# Mutating a minibinder against a Carboxylicivirga T9SS sorting domain protein

The target was a T9SS type A sorting domain-containing protein from Carboxylicivirga, possibly a single domain of it. The site comprised a face of β-strands, adjoining loops and a nearby helical segment. The 77-residue minibinder met it through its second and third helices.

Target sequence: MVTLTGVSTLATNLSNEDLYKSLKVYPNPVINEMTIDITNDMAKQIRVFNSTGRIVKAFVQSNELNSIPMGDLPQGIYFLQIKLESSDTTLTRKIVKR

Starting binder: SRSDIEKIFKFAKKVVKKYGPSNPELLDNFEMAEIIYDKYKKAKKKDPDDPEFEELLEILIDLLADLEKIANRVLNQ

Co-folded model of the target and the binder:
Amino acid sequence: MVTLTGVSTLATNLSNEDLYKSLKVYPNPVINEMTIDITNDMAKQIRVFNSTGRIVKAFVQSNELNSIPMGDLPQGIYFLQIKLESSDTTLTRKIVKR
Amino acid sequence: SRSDIEKIFKFAKKVVKKYGPSNPELLDNFEMAEIIYDKYKKAKKKDPDDPEFEELLEILIDLLADLEKIANRVLNQ
Repeated sequence: MVTLTGVSTLATNLSNEDLYKSLKVYPNPVINEMTIDITNDMAKQIRVFNSTGRIVKAFVQSNELNSIPMGDLPQGIYFLQIKLESSDTTLTRKIVKR
Repeated sequence: SRSDIEKIFKFAKKVVKKYGPSNPELLDNFEMAEIIYDKYKKAKKKDPDDPEFEELLEILIDLLADLEKIANRVLNQ
């Protein structure tokens, strides 16, 4: 029986492109709050980095966190980093704060 | 390990140059990895025993692993 092999093959065939499309972050540009929408998964870690690489916001294990307040941050470029619950995959999005 | 970092950046930069405009995931990851690497190099010069240097290295390793994966996928699609 090769049922486990079939499941493993499916799991190993998922590409980063498929995982990248599972994450929607809006609005971008953002003024006050950005919404994080993850299809069929949950974030176990969320970090927001400024343009010098300093962490300015960090959240862990929040199934109910669908928005991140950005209104207290200066205008500029930020990077959203999300580690998914189901894998070790980290997803990165460039965010423009207005 | 530093030479491995430079090898990954050299490879990724070639892929970004050709395929970056049509692959925002690759661009975003590459840009972030460059920022973190720059900060890591500056932190190492300032105080290599600082706990912040260790944290930057951990973040950088995760980013580079993802960057290499994304670049390979883009190159092979």

All structures and binding outcomes here were computed, not measured. Each variant was built on, and compared with, the best design so far, called the current lead. Mutations always refer to the binder.

## p.Met32Leu

Predicted binding was greatly improved by p.Met32Leu, which became the current lead. In helix 2, methionine had touched target Phe49, Phe79, Gln81 and Thr92; leucine kept all but Gln81. Its less flexible, branched side chain may have fitted the aromatic patch better.

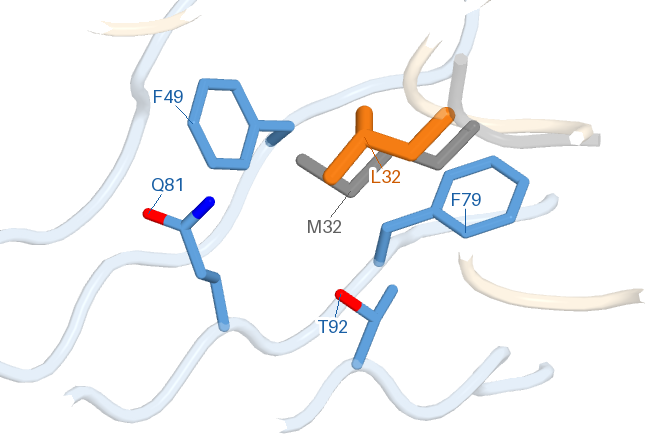
Binder p.Met32Leu beside target Phe49, Phe79, Gln81 and Thr92, with the old side chain gray, the new one orange and target residues blue. Only one of the repeated predictions is pictured each time, with dashes for its possible hydrogen bonds; a bond that most other predictions lack is treated as absent in the text.

## p.Asp66Thr

With p.Asp66Thr, predicted binding was essentially unchanged, and the lead stayed. This helix 3 position lost its hydrogen bond to the side chain of target Thr90 but kept one to the backbone. A new bond from binder Asn29 to target Thr92 may have compensated.

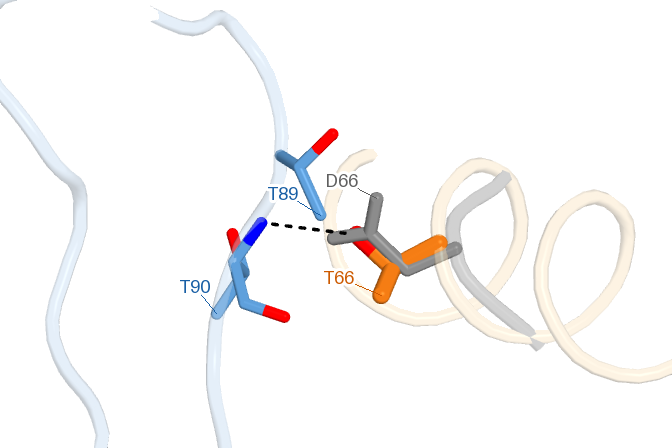
Binder p.Asp66Thr near target Thr89 and Thr90.

## p.Glu25Asn/p.Asp66Gln/p.Arg73Glu

The variant p.Glu25Asn/p.Asp66Gln/p.Arg73Glu ranked higher and became the current lead. Binder residue 25 stayed against target Tyr20, while residue 66 traded target Thr90 for a hydrogen bond to Asn16. Where binder Arg73 had only touched target Ser15, glutamate also hydrogen-bonded to the Asn16 side chain and the Asn16 and Glu17 backbone. Binder Asn29 gained a bond to target Thr92. Anchoring the target's helical segment plausibly helped, though no mutation could be credited alone.

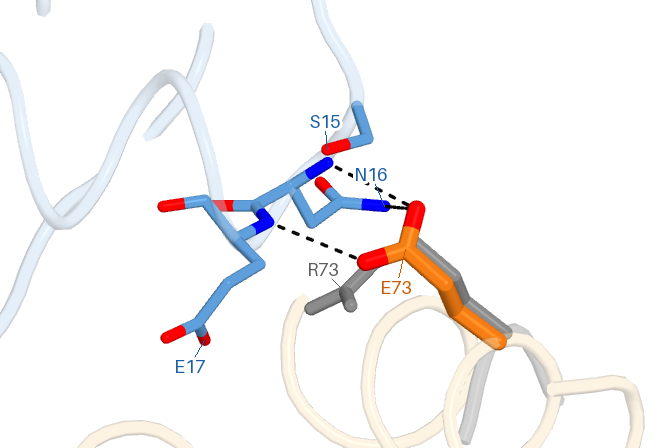
Binder p.Arg73Glu beside target Ser15, Asn16 and Glu17.

## p.Ile35Val

Predicted binding held steady with p.Ile35Val, which was not kept. The shorter helix 2 side chain retained target Thr52 but lost Ser51 and Phe79, suggesting that those contacts were dispensable.

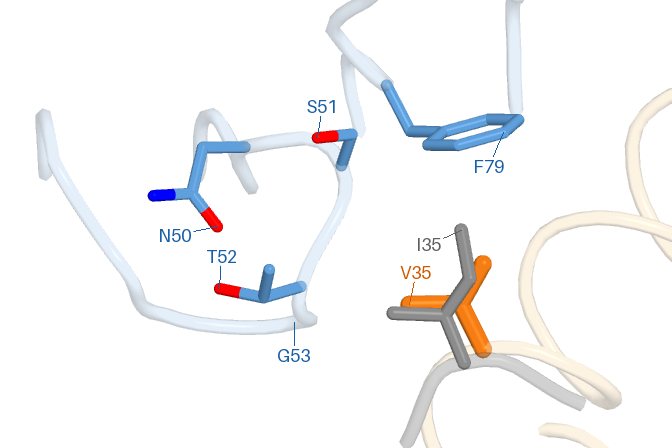
Binder p.Ile35Val near target Ser51, Thr52 and Phe79.

## p.Pro24Glu/p.Ile35Val/p.Lys39Arg

The combination p.Pro24Glu/p.Ile35Val/p.Lys39Arg ranked level with the lead and was set aside. Binder residue 24 stayed on target Tyr20, and valine again touched only Thr52. Arginine extended the contact at position 39 from target Gly53 to Arg54. That brought like charges together, perhaps offset by a new salt bridge between binder Glu52 and target Arg54.

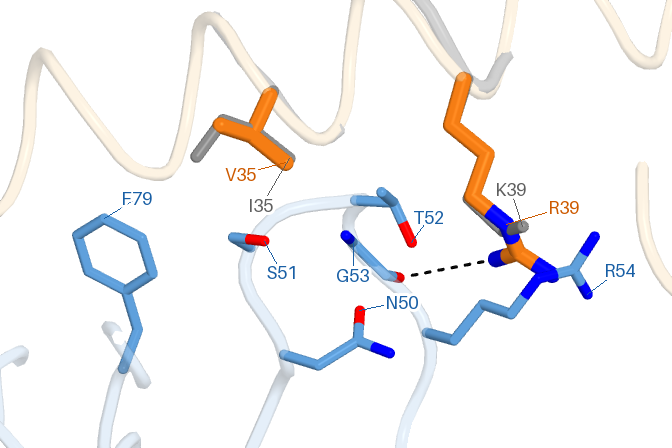
Binder p.Ile35Val/p.Lys39Arg near target Thr52, Gly53, Arg54 and Phe79.

## p.Pro24Glu

Alone, p.Pro24Glu left predicted binding unchanged and was not adopted. Glutamate kept proline's contact with target Tyr20 and added a hydrogen bond, which may have been worth little in competition with water.

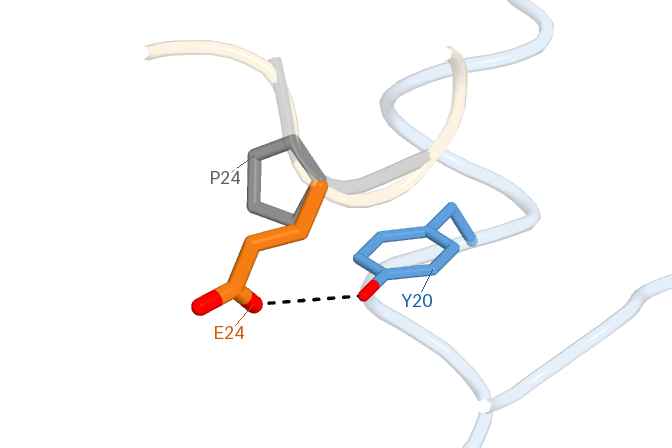
Binder p.Pro24Glu beside target Tyr20.

## p.Lys39Arg

The single mutation p.Lys39Arg ranked alongside the lead without replacing it. Lysine had touched only target Gly53. Arginine hydrogen-bonded to that residue's backbone and reached Thr52 and Arg54, whose positive charge may have cancelled the benefit.

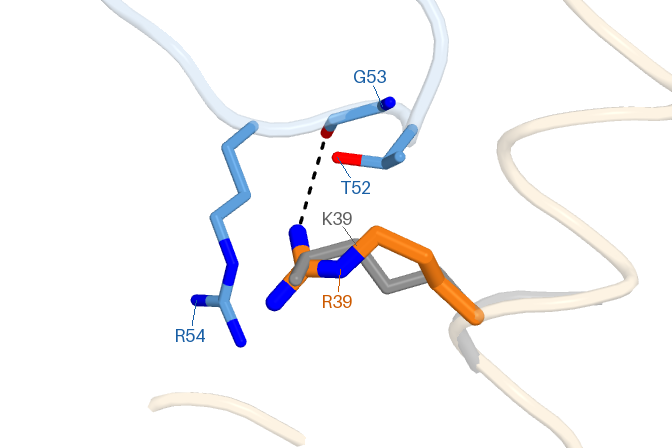
Binder p.Lys39Arg beside target Thr52, Gly53 and Arg54.

## p.Leu63Tyr

In silico, p.Leu63Tyr underperformed by a wide margin and was dropped. Leucine in helix 3 had only grazed target Gln81 and Thr92. Tyrosine pressed against Gln81 and Thr90 and hydrogen-bonded to Thr92, but binder Glu73 lost its bond to the target Glu17 backbone. Despite adding contacts, the bulky ring may have disturbed the seating of the helix.

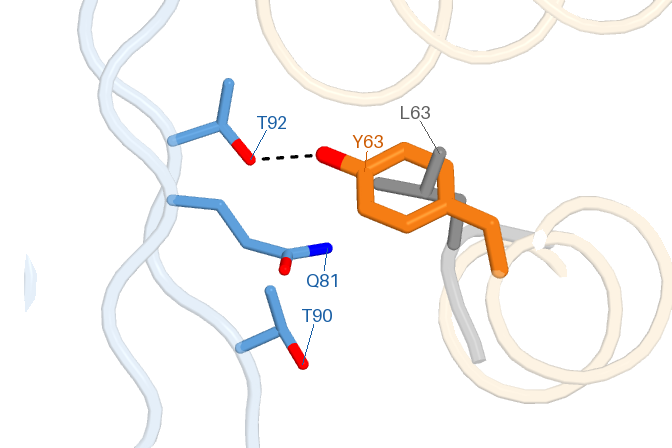
Binder p.Leu63Tyr beside target Gln81, Thr90 and Thr92.

## p.Glu73Ser

Predicted binding was reduced by p.Glu73Ser, so the lead stood. Serine, probably too short, held none of glutamate's contacts with target Ser15, Asn16 and Glu17. Binder Gln66 and Ile70 also left target Asn16, with Gln66 turning to Asp88, Thr89 and Thr90.

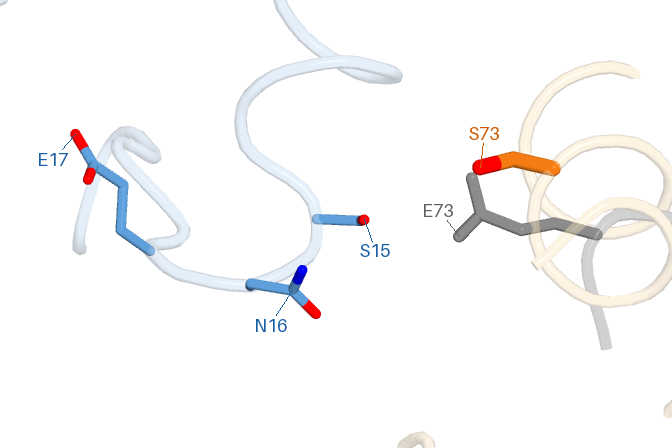
Binder p.Glu73Ser near target Ser15, Asn16 and Glu17.

## p.Asp28Leu

No clear change in rank followed p.Asp28Leu, and it was not retained. Aspartate in helix 2 had hydrogen-bonded to target Tyr20 and the Lys94 backbone. Leucine lost those bonds but lay against Tyr20, Thr92, Arg93 and Lys94. This packing, with new bonds from binder Asn25 to the target Thr90 and Thr92 backbone, may have made up the difference.

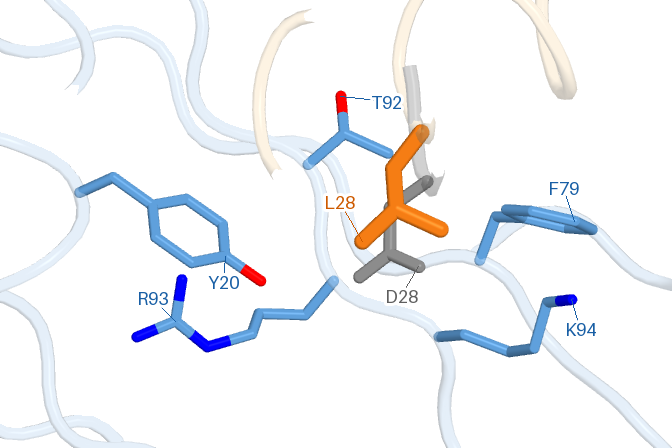
Binder p.Asp28Leu beside target Tyr20, Thr92, Arg93 and Lys94.

## p.Glu73Tyr

The p.Glu73Tyr variant performed like the lead in silico and was not carried forward. Tyrosine gave up glutamate's hydrogen bonds but, unlike serine, still reached target Glu17. Staying in touch with this segment seemed to matter more than carrying a charge.

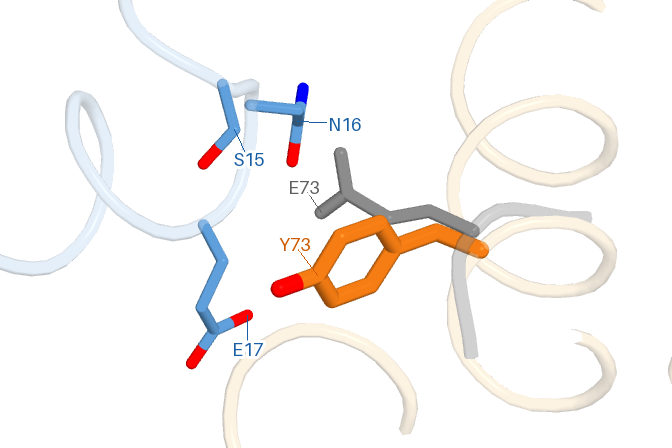
Binder p.Glu73Tyr near target Ser15, Asn16 and Glu17.

## p.Ala12Gly/p.Pro24Glu/p.Lys39Arg

Predicted binding was about the same for p.Ala12Gly/p.Pro24Glu/p.Lys39Arg, leaving the lead in place. Binder residue 12, in helix 1, had no stable target contact in either form. Glutamate stayed on target Tyr20, and arginine again bonded to the Gly53 backbone near Arg54. Binder Asn29 lost its bond to target Thr92, and binder Ile70 left Asn16, without evident cost.

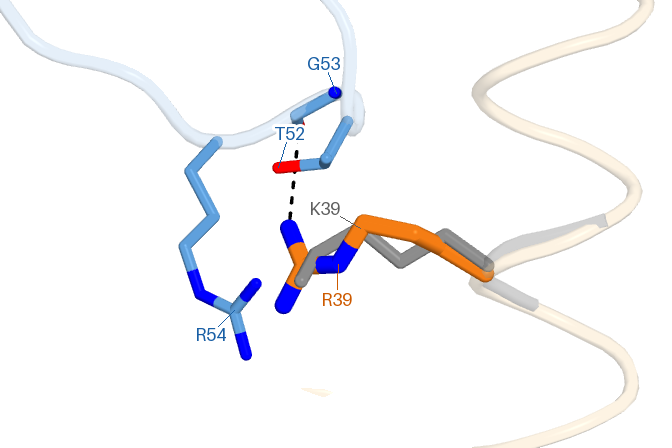
Binder p.Lys39Arg beside target Thr52, Gly53 and Arg54.

## p.Asn29His/p.Glu31Leu/p.Glu73Ala

The variant p.Asn29His/p.Glu31Leu/p.Glu73Ala ranked lower and was discarded. Histidine preserved the hydrogen bond to target Thr92 and also touched Thr90. Leucine stayed on target Phe79 but forfeited the salt bridge with Lys94. Alanine lost the Ser15 to Glu17 segment, and the binder shifted. That loss echoed the serine variant, but the mutations' effects could not be separated.

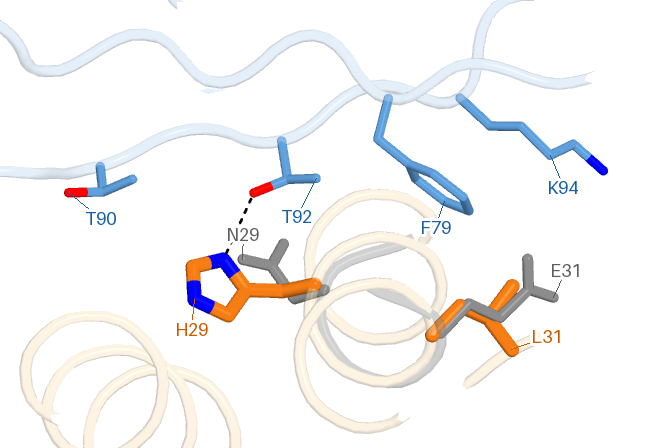
Binder p.Asn29His/p.Glu31Leu near target Phe79, Thr90, Thr92 and Lys94.

## p.Ile36Tyr/p.Ile59Leu/p.Ile70Leu

Predicted binding was sharply reduced by p.Ile36Tyr/p.Ile59Leu/p.Ile70Leu, and the lead remained. Tyrosine kept target Phe49 and Gly53, adding a hydrogen bond to the Gly53 backbone. Binder residue 59 lost target Phe49 and only brushed Arg47 and Ile55, while residue 70 loosened from Asn16. Crowding by the ring or a poorer fit of either leucine could have been responsible.

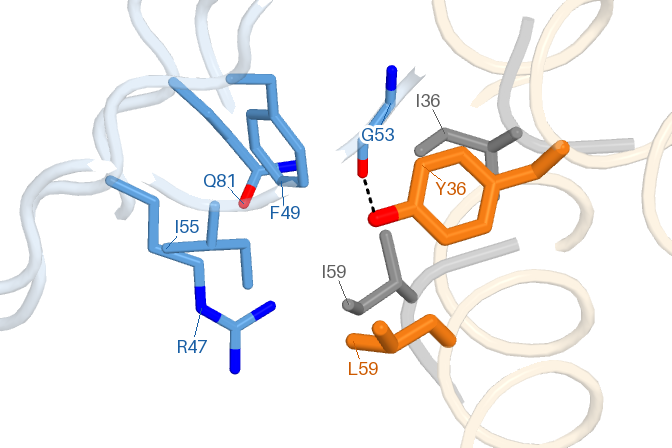
Binder p.Ile36Tyr/p.Ile59Leu near target Arg47, Phe49, Gly53 and Ile55.

## p.Asp28Pro

The p.Asp28Pro variant ranked far lower and was rejected. Proline still touched target Thr92, Arg93 and Lys94 but lost aspartate's hydrogen bonds. Since leucine had tolerated that loss, distortion of helix 2 was the likelier cause. The binder moved, and its Gln66 and Ile70 left target Asn16.

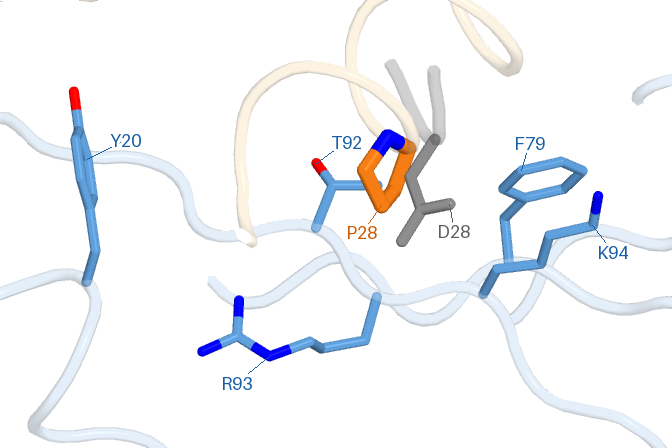
Binder p.Asp28Pro near target Tyr20, Thr92, Arg93 and Lys94.

## p.Asn25Asp/p.Lys39Glu/p.Glu73Lys

The combination p.Asn25Asp/p.Lys39Glu/p.Glu73Lys strongly underperformed in silico and was not kept. Binder residue 25 exchanged target Tyr20 for a salt bridge with Arg93, and residue 39 left Gly53, just skimming Thr52. Lysine at 73 lost target Ser15, Asn16 and Glu17 and only grazed Asp18. The binder shifted, possibly through losing that anchor, though any of the charge changes could have contributed.

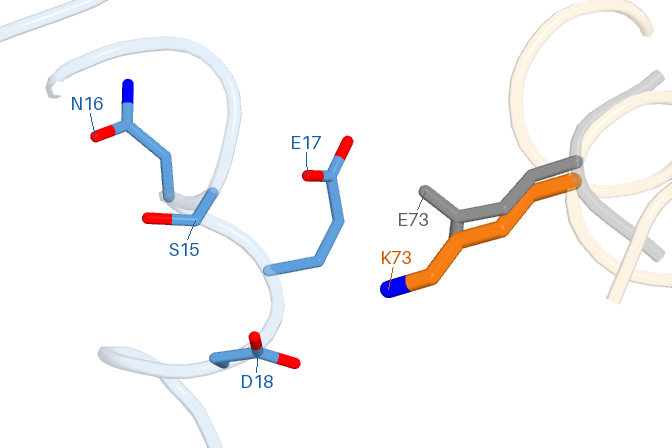
Binder p.Glu73Lys near target Ser15, Asn16, Glu17 and Asp18.

## p.Asp62Tyr

With p.Asp62Tyr, predicted binding was greatly reduced, and the lead was retained. Aspartate in helix 3 had formed a salt bridge with target Lys83, whereas tyrosine only brushed Lys83, Asp88 and Thr90. Binder Glu73 also lost its bond to the target Glu17 backbone. The missing charge, the added bulk or both could explain the drop.

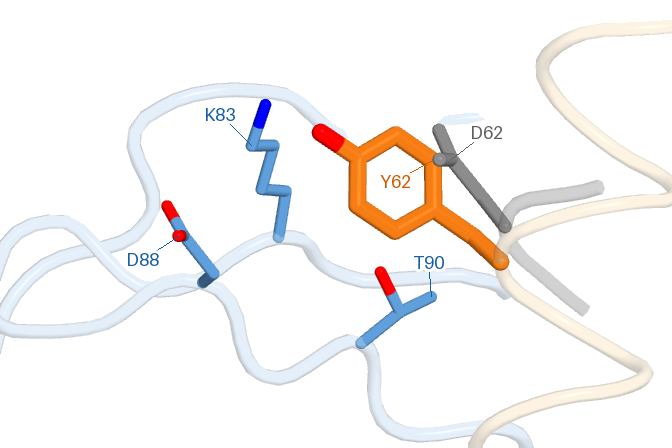
Binder p.Asp62Tyr near target Lys83, Asp88 and Thr90.

## What this target wants from a binder

The best design, p.Glu25Asn/p.Met32Leu/p.Asp66Gln/p.Arg73Glu, ranked far higher than the start and had a confidently predicted interface.

Final binder: SRSDIEKIFKFAKKVVKKYGPSNPNLLDNFELAEIIYDKYKKAKKKDPDDPEFEELLEILIDLLAQLEKIANEVLNQ

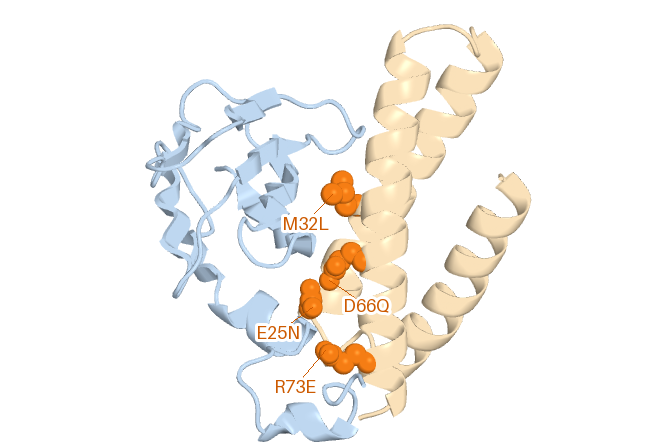
The final complex, with the target pale blue, the binder pale orange and side chains that differ from the start as orange spheres.

The predictions favored an aliphatic center over target Phe49 and Phe79, with leucine preferred to methionine at binder position 32 and isoleucines retained at 36 and 59. Around it, they favored binder Asp62 opposite target Lys83, and a residue at 73 that reached the target's Ser15 to Glu17 segment, either glutamate or tyrosine. Binder Gln66 and Ile70 also met target Asn16, and binder Glu31 paired with target Lys94, though their individual contributions were not established.

Binder positions 24, 35 and 39 tolerated glutamate, valine and arginine respectively, and 28 accepted leucine in place of aspartate. The predictions argued against proline at 28, tyrosine at 62 or 63, and very short side chains at 73. Extra hydrogen bonds alone did not reliably improve predicted binding.